# Mutating a minibinder against an ABM domain-containing protein

The starting design is a 90-residue minibinder that lays its first and third helices against an ABM domain-containing protein from Sphingobacteriaceae.

Target sequence: MKTVKVTYTVQPSFVEQNKVNVATFINDLKKLNNPNLRYGAFLKEDGKTFVHISSFKNEDVQKVLFELPSFIEFQKQRDNSGLELEPQIETLDHIATTAPTLD

Starting binder: SVESLISMAEFLERKIEKNPSPDDEVAREALRLLRRFKAVARRNKGRPDPRREELENPVENELYFLLFGGIKERAIRRLIRQLERFLEAQ

Backbone model:
């Protein structure tokens, strides 16, 4: 299992649209109900820096995410929005978790 | 795993092909090296080698950076550097 943390800062004018885009692809992931993919999205106190934390069991799960049309659209809009800070990616080894993120 | 690295490389190749910006020359070089990376990974599947794995980790990190962070010329150039280091050691 591999865990990925993504941190990026959007322009204030794009914050609400980014929330909508994130909620959309996460809802699509919920519909797929894949227990081998976990995805959580969070907003820092500044109101414009997003943190995504995701975990993948294997390459089949990676395909599910990267082929998801709403995830592709989210990335397209984020990357075309004029980011204040480009995404920073950290890979983490999973130790343990108690429960998935709240719905 | 080697399968995960191959899968990520394949996804990145498709992503680069759909978005040929940044520089065409940089994109072509990345695609060339990704194909070689996959060939080496397939050849060595099931043959653990700590030295090879040590050089695979920076490649994996750049693959994640590009797949989650978007196609940017600086990130592609970093990937090229890590692929060259990996392939040179083979």
């Amino acid at each position: 299992m591999k865990t990925v943390k993504v941190t990026y800062t959007v322009q204030p004018s794009f914050v609400e649209q980014n929330k909508v885009n994130v909620a959309t692809f996460i809802n699509d992931l919920k519909k797929l109900n894949n227990p081998n993919l976990r995805y959580g999205a969070f907003l820092k106190e500044d109101g414009k820096t997003f943190v995504h934390i995701s975990s993948f069991k294997n390459e089949d799960v990676q395909k599910v995410l990267f082929e998801l049309p709403s995830f592709i659209e989210f990335q397209k809009q984020r990357d075309n929005s004029g980011l204040e800070l480009e995404p920073q990616i950290e890979t983490l080894d999973h130790i343990a978790t108690t429960a998935p993120t709240l719905d | 795993s080697v399968e995960s690295l191959i899968s990520m490389a394949e996804f990145l190749e498709r992503k680069i092909e759909k978005n040929p910006s940044p520089d065409d020359e940089v994109a072509r070089e990345a695609l060339r090296l990704l194909r070689r990376f996959k060939a080496v990974a397939r050849r060595n599947k099931g043959r653990p080698d700590p030295r090879r794995e040590e050089l695979e980790n920076p490649v994996e990190n750049e693959l994640y950076f590009l797949l989650f962070g978007g196609i940017k010329e600086r990130a592609i150039r970093r990937l090229i550097r890590q692929l060259e280091r990996f392939l040179e050691a083979q």

Binder helix 1 runs along the target's helical residues Glu59, Gln62, Lys63 and Phe66. Binder helix 3 sits where the target's helices meet its strands, near target Val4, Val6 and Ile89. All structures and outcomes here are a model's predictions, not laboratory measurements.

Each mutant is made from and compared with the template, the best design so far. Mutations are always in the binder.

## Serine 4 to glutamate, leucine 67 to arginine

Ser4 in helix 1 hydrogen-bonds to target Gln62, and Leu67 in helix 3 rests against target Phe66. What happens when both become charged?

Prediction: The mutant underperforms in silico. Glu4 only grazes target Glu59, while Arg67 forms a salt bridge with it and still meets target Phe66. However, binder Phe11 and Phe68 lose contact with target Lys63 and Leu65, respectively, which may outweigh the new charge pair.

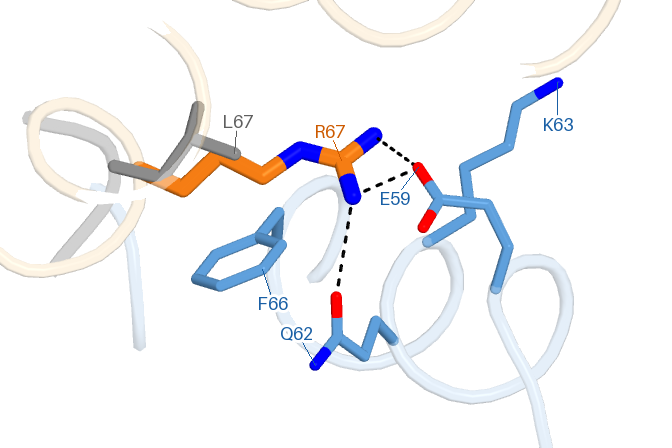
Leucine 67 to arginine, with the old side chain gray, the new one orange, and target Glu59, Gln62, Lys63 and Phe66 blue. Dashes in these pictures mark polar contacts in a single prediction; the text counts only contacts that most of the models share.

## Methionine 8 to alanine

Met8 in helix 1 lightly brushes target Gln62. Does shortening it matter?

Prediction: Modelled binding is about the same, and the template stays. Ala8 also brushes target Gln62, suggesting that the longer side chain adds little here.

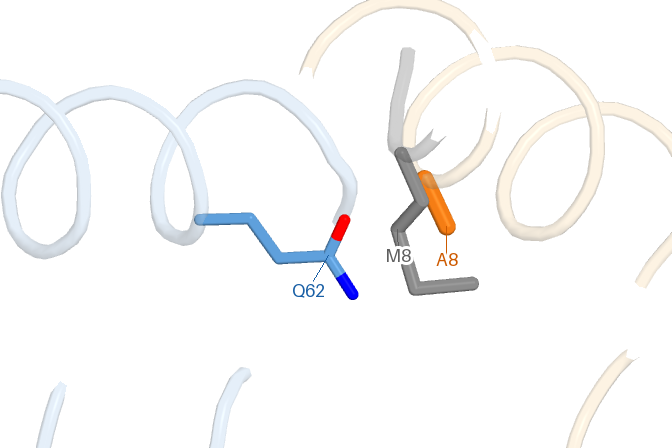
Methionine 8 to alanine, beside target Gln62.

## Phenylalanine 68 to glutamine

Phe68 in helix 3 nestles among target Val4, Val6, Phe56, Leu65, Phe66 and Phe71, while its backbone hydrogen-bonds to target Gln75 and Arg78. How does glutamine fare here?

Prediction: This mutant is far less likely to bind, by the model, which cannot place it reliably. A polar amide is probably a poor substitute for an aromatic ring in so hydrophobic a pocket.

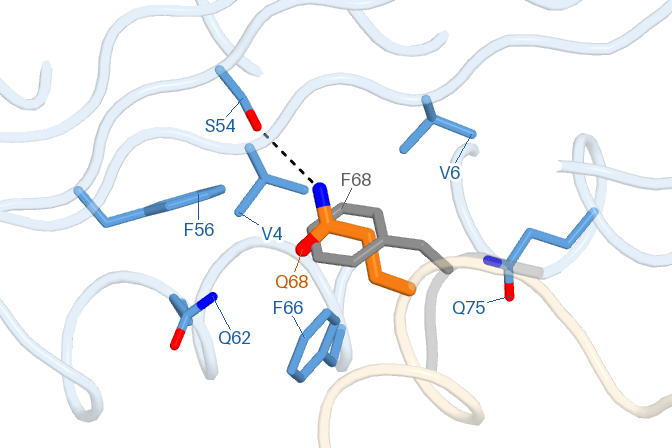
Phenylalanine 68 to glutamine, among target Val4, Val6, Phe56 and Phe66.

## Tyrosine 64 to histidine, glycine 69 to valine

In helix 3, Tyr64 lies against target Lys2, Val4 and Thr91 and hydrogen-bonds to target Gln62. Gly69 skims target Arg78, Asp79, Pro87 and Ile89. What does replacing both do?

Prediction: The pair is predicted to diminish binding greatly, and no dependable bound structure emerges. Histidine may cover less surface, or valine may crowd a spot suited to glycine, but their effects cannot be separated.

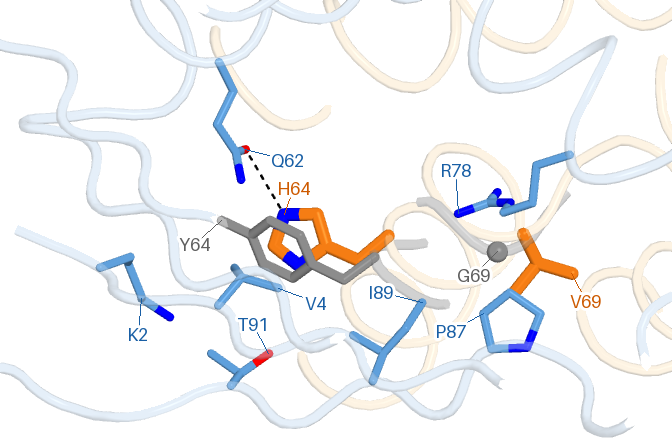
Tyrosine 64 to histidine and glycine 69 to valine, near target Lys2, Val4, Gln62, Arg78 and Ile89.

## Aspartate 23 to glutamate, asparagine 61 to leucine

Asp23 sits in a loop without lasting target contact, while Asn61 in helix 3 hydrogen-bonds to target Thr91. What follows from a longer acid and a nonpolar side chain?

Prediction: The mutant roughly matches the template in silico and is not kept. Glu23 stays off the interface, and Leu61 grazes target Ile89 and Thr91. The hydrogen bond seems dispensable.

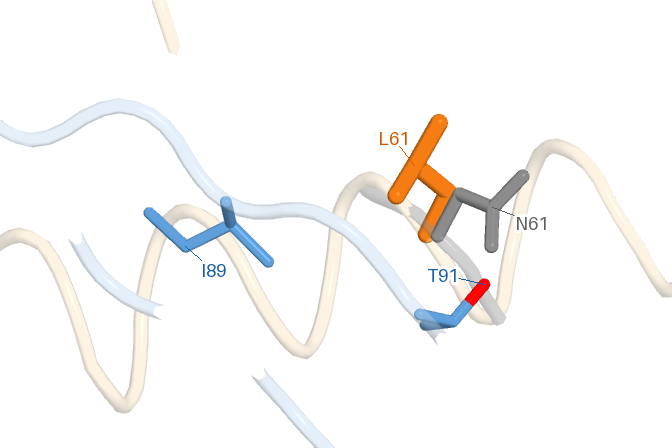
Asparagine 61 to leucine, beside target Ile89 and Thr91.

## Glutamate 3 to lysine

Glu3 in helix 1 lies against another acid, target Glu59. What does reversing the binder residue's charge do?

Prediction: Expected binding is essentially unchanged, so Glu3 stays. Lys3 gains a salt bridge with target Glu59, but competition from water may leave that pair worth little.

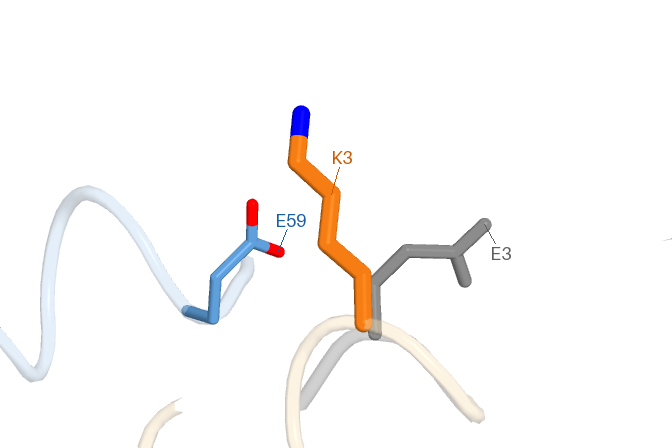
Glutamate 3 to lysine, beside target Glu59.

## Phenylalanine 68 to asparagine, glycine 69 to glutamine

Phe68 occupies the target's hydrophobic pocket, and Gly69 lies just within reach of target Arg78 and Ile89. How do two amides compare?

Prediction: The mutant is expected to be a much weaker binder, and its position on the target is uncertain. Losing the ring could be explanation enough, although Gln69 may contribute.

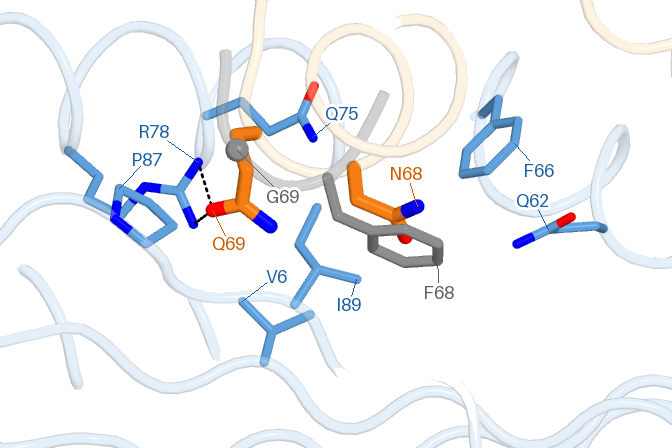
Phenylalanine 68 to asparagine and glycine 69 to glutamine, near target Val6, Phe66, Arg78 and Ile89.

## Methionine 8 to phenylalanine, arginine 14 to tyrosine

In helix 1, Met8 and Arg14 make glancing contact with target Gln62 and Glu67, respectively. What if both become aromatic?

Prediction: The model rates this mutant less likely to bind. Phe8 presses against target Gln62 and Phe66, but Tyr14 finds no lasting partner, and binder Tyr64 loses target Val4. Added bulk may shift the fit, or the lost positive charge may matter.

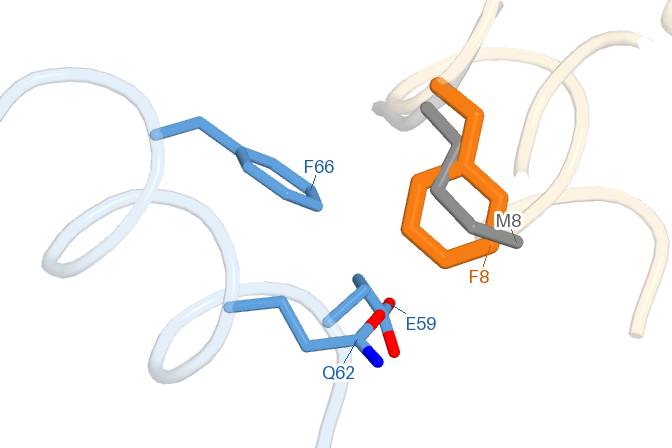
Methionine 8 to phenylalanine, near target Glu59, Gln62 and Phe66.

## Leucine 67 to phenylalanine, phenylalanine 68 to valine

Leu67 leans on target Phe66, beside the pocket holding binder Phe68. What happens if the ring moves one position earlier and valine takes its place?

Prediction: The mutant underperforms by a wide margin in silico, with no trustworthy placement. Valine is hydrophobic but probably too small for the pocket, and the neighboring ring may add problems of its own.

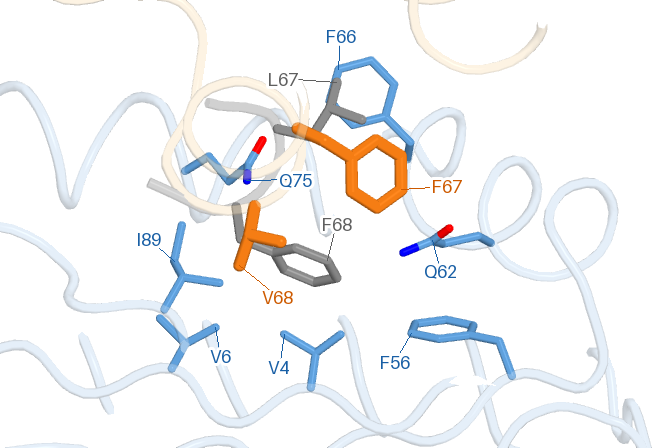
Leucine 67 to phenylalanine and phenylalanine 68 to valine, among target Val4, Val6, Phe56 and Phe66.

## Phenylalanine 65 to threonine

Phe65 in helix 3 rests on Ile89 in a target strand. How does a smaller, more polar residue do?

Prediction: The mutation is predicted to boost binding, and this mutant becomes the template. Thr65 only skims target Ile89, and binder Phe11 loses target Lys63, so the contacts do not explain the gain.

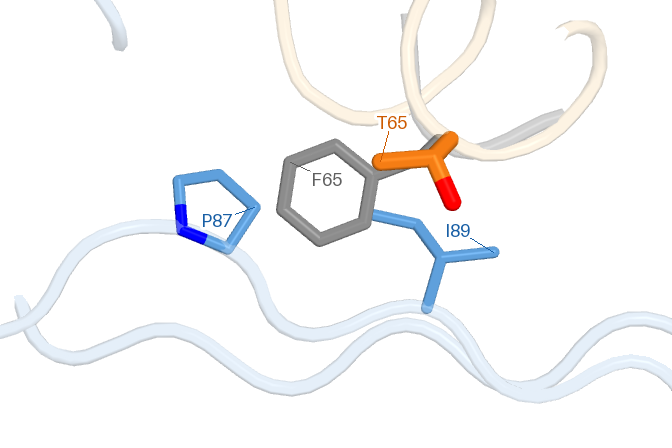
Phenylalanine 65 to threonine, beside target Pro87 and Ile89.

## Serine 4 to methionine, asparagine 61 to leucine

Ser4 and Asn61 hydrogen-bond to target Gln62 and Thr91, respectively. What comes of making both nonpolar?

Prediction: The mutant outperforms the template in silico, and both mutations carry forward. Met4 stretches along target Asn58, Glu59 and Gln62, while binder Leu61 and Thr65 settle against target Ile89. Broader packing plausibly repays the lost hydrogen bonds. An earlier mutant containing Leu61 was neutral, which hints at Met4, but the background has changed and neither mutation is tested alone.

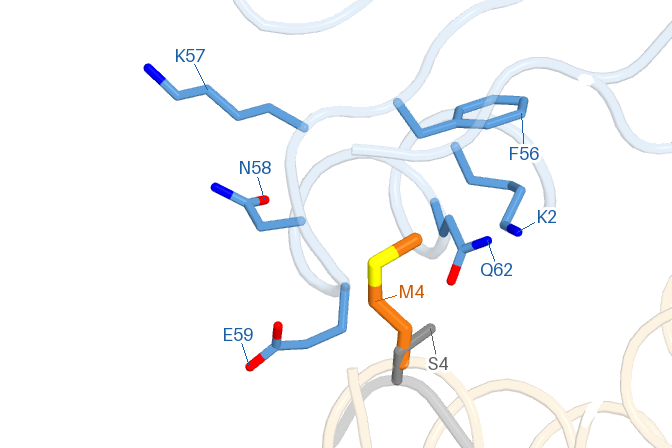
Serine 4 to methionine, near target Phe56, Asn58, Glu59 and Gln62.

## Methionine 8 to alanine, proline 58 to alanine

Met8 now rests against target Gln62, while binder Pro58 in helix 3 has no regular target partner. What do two alanines change?

Prediction: The mutant is expected to be a stronger binder and becomes the template. Ala8 grazes target Gln62, and Ala58 stays off the interface. Binder Met4 trades packing against target Gln62 for target Phe56, and both its backbone and binder Ser7 hydrogen-bond to that glutamine. Helix 1 may reseat, or removing proline may steady helix 3. Ala8 alone was neutral earlier, so the credit is uncertain.

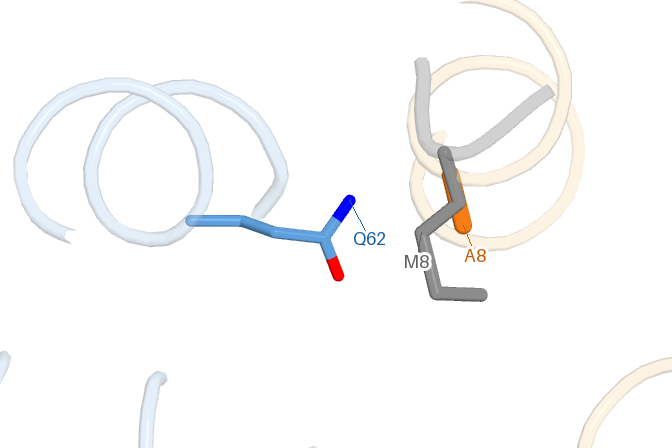
Methionine 8 to alanine, next to target Gln62.

## Leucine 67 to methionine, phenylalanine 68 to lysine

Leu67 still meets target Phe66, and binder Phe68 now reaches target Ile89 as well as the pocket. How do two flexible side chains, one charged, fare?

Prediction: Binding becomes far less likely, by the model, which settles on no reliable arrangement. Burying lysine's charge among nonpolar residues is probably costly, and methionine's share is unknown.

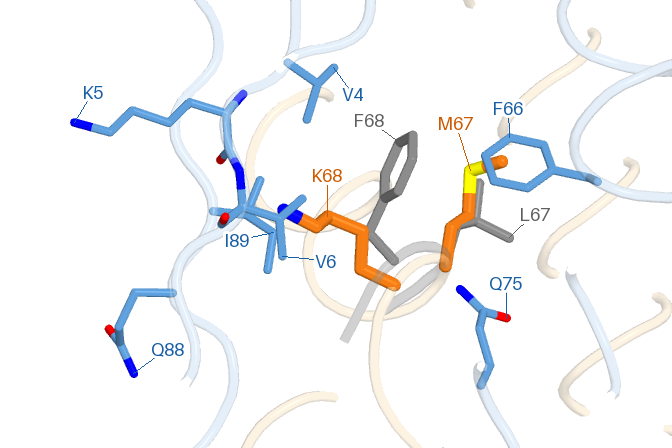
Leucine 67 to methionine and phenylalanine 68 to lysine, overlaid on the template's pose near target Val4, Val6, Phe66 and Ile89.

## Glutamate 3 to phenylalanine, phenylalanine 68 to aspartate

Glu3 contacts target Glu59, and binder Phe68 fills the pocket. What if the first becomes aromatic and the second acidic?

Prediction: The mutations are predicted to diminish binding sharply. Phe3 hardly reaches target Glu59. Asp68 touches target Val6 and Ile89 but loses the pocket's aromatic residues and the backbone hydrogen bond to target Gln75, which likely accounts for much of the drop.

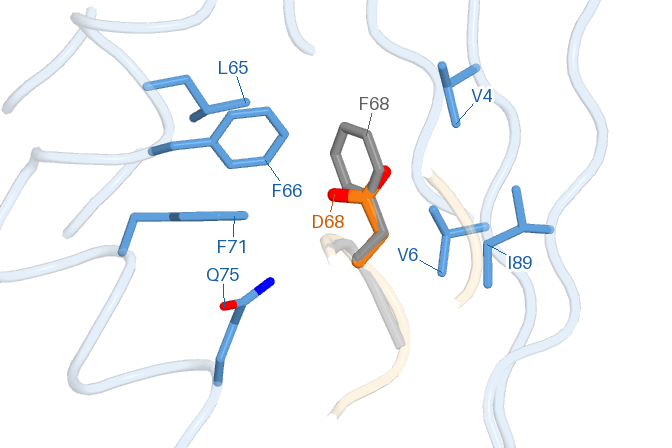
Phenylalanine 68 to aspartate, among target Val4, Val6, Phe66, Phe71 and Ile89.

## Glutamate 3 to aspartate, phenylalanine 11 to isoleucine

In helix 1, Glu3 meets target Glu59, and Phe11 covers target Lys63, Phe66 and Glu67. What does shrinking both do?

Prediction: The mutant outperforms the template in silico and replaces it. Ile11 fits against target Gln62, Lys63 and Phe66. Binder Arg14 gains a salt bridge with target Glu67, and binder Lys15 hydrogen-bonds to the backbone of target Phe66. These gains may outweigh the like charges now close together, Asp3 by target Glu59 and Arg14 by target Lys63. Neither mutation can be credited alone.

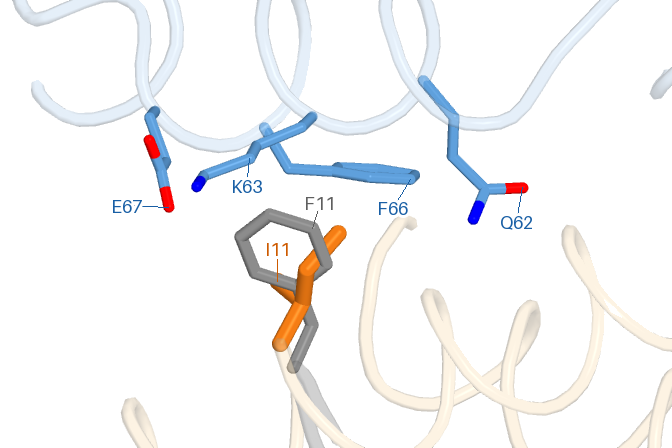
Phenylalanine 11 to isoleucine, near target Gln62, Lys63, Phe66 and Glu67.

## Lysine 45 to arginine, threonine 65 to alanine

Lys45 lies in a loop off the interface, and Thr65 touches target Ile89. Do arginine and alanine make a difference?

Prediction: Computed binding stays about level, and neither mutation is kept. Arg45 finds no stable contact, and Ala65 just brushes target Ile89, suggesting that threonine's hydroxyl is not essential.

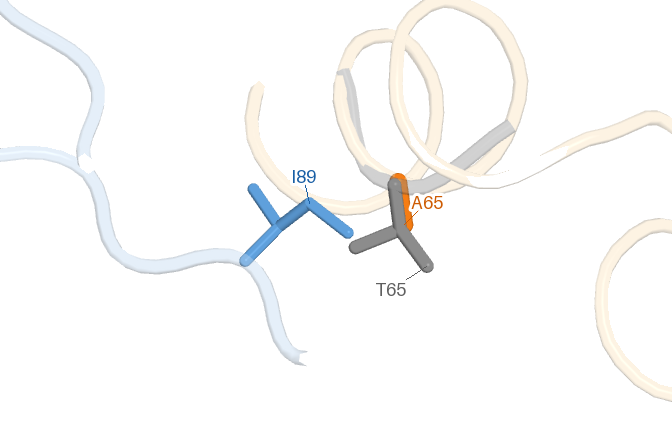
Threonine 65 to alanine, beside target Ile89.

## Serine 7 to leucine

Ser7 in helix 1 sits against target Glu59 and hydrogen-bonds to target Gln62. How does leucine compare?

Prediction: The mutant is expected to be a weaker binder, so Ser7 stays. Leu7 still meets target Glu59 but cannot make the hydrogen bond. Binder Met4 loses target Lys57 and binder Ile11 loses target Gln62, perhaps because the extra bulk displaces the helix.

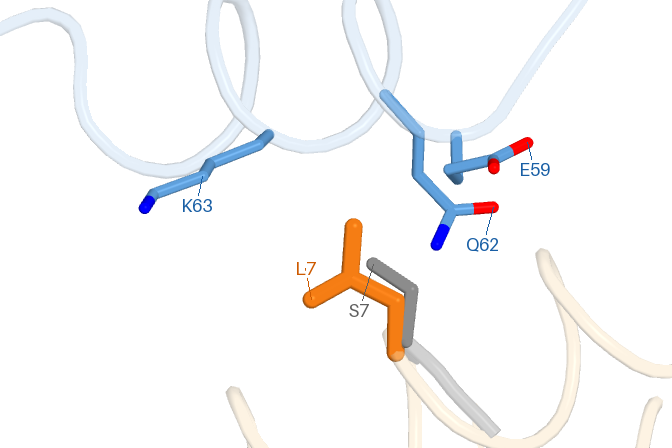
Serine 7 to leucine, near target Glu59, Gln62 and Lys63.

## The final design

The best design overall carries Asp3, Met4, Ala8, Ile11, Ala58, Leu61 and Thr65. It far outperforms the start in silico, and its interface is predicted with confidence.

Final binder: SVDMLISAAEILERKIEKNPSPDDEVAREALRLLRRFKAVARRNKGRPDPRREELENAVELELYTLLFGGIKERAIRRLIRQLERFLEAQ

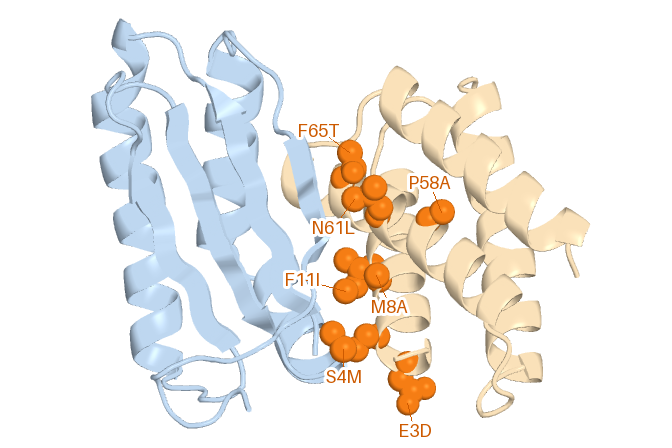
The final complex, with the target pale blue, the binder pale orange and side chains that differ from the start as orange spheres.

## What does this target want from a binder?

Above all, the predictions favor phenylalanine at binder position 68, in the pocket formed by target Val4, Val6, Phe56, Leu65, Phe66 and Phe71. Every mutant with a polar, charged or smaller residue there fares far worse. Binder Tyr64, Leu67 and Gly69 also seem worth keeping, though they are only changed alongside other residues. Facing target Ile89, leucine is accepted at binder position 61, and a small residue is favored at 65.

Along binder helix 1, the predictions favor a combination of methionine at 4, a small hydrogen-bonding residue at 7, alanine at 8 and isoleucine at 11, with Arg14 and Lys15 supplying polar contacts. They argue against leucine at 7 and the aromatic pair at 8 and 14. An added salt bridge to target Glu59 brings no predicted gain in either mutant that forms one, so it seems a poor reason to give up packing.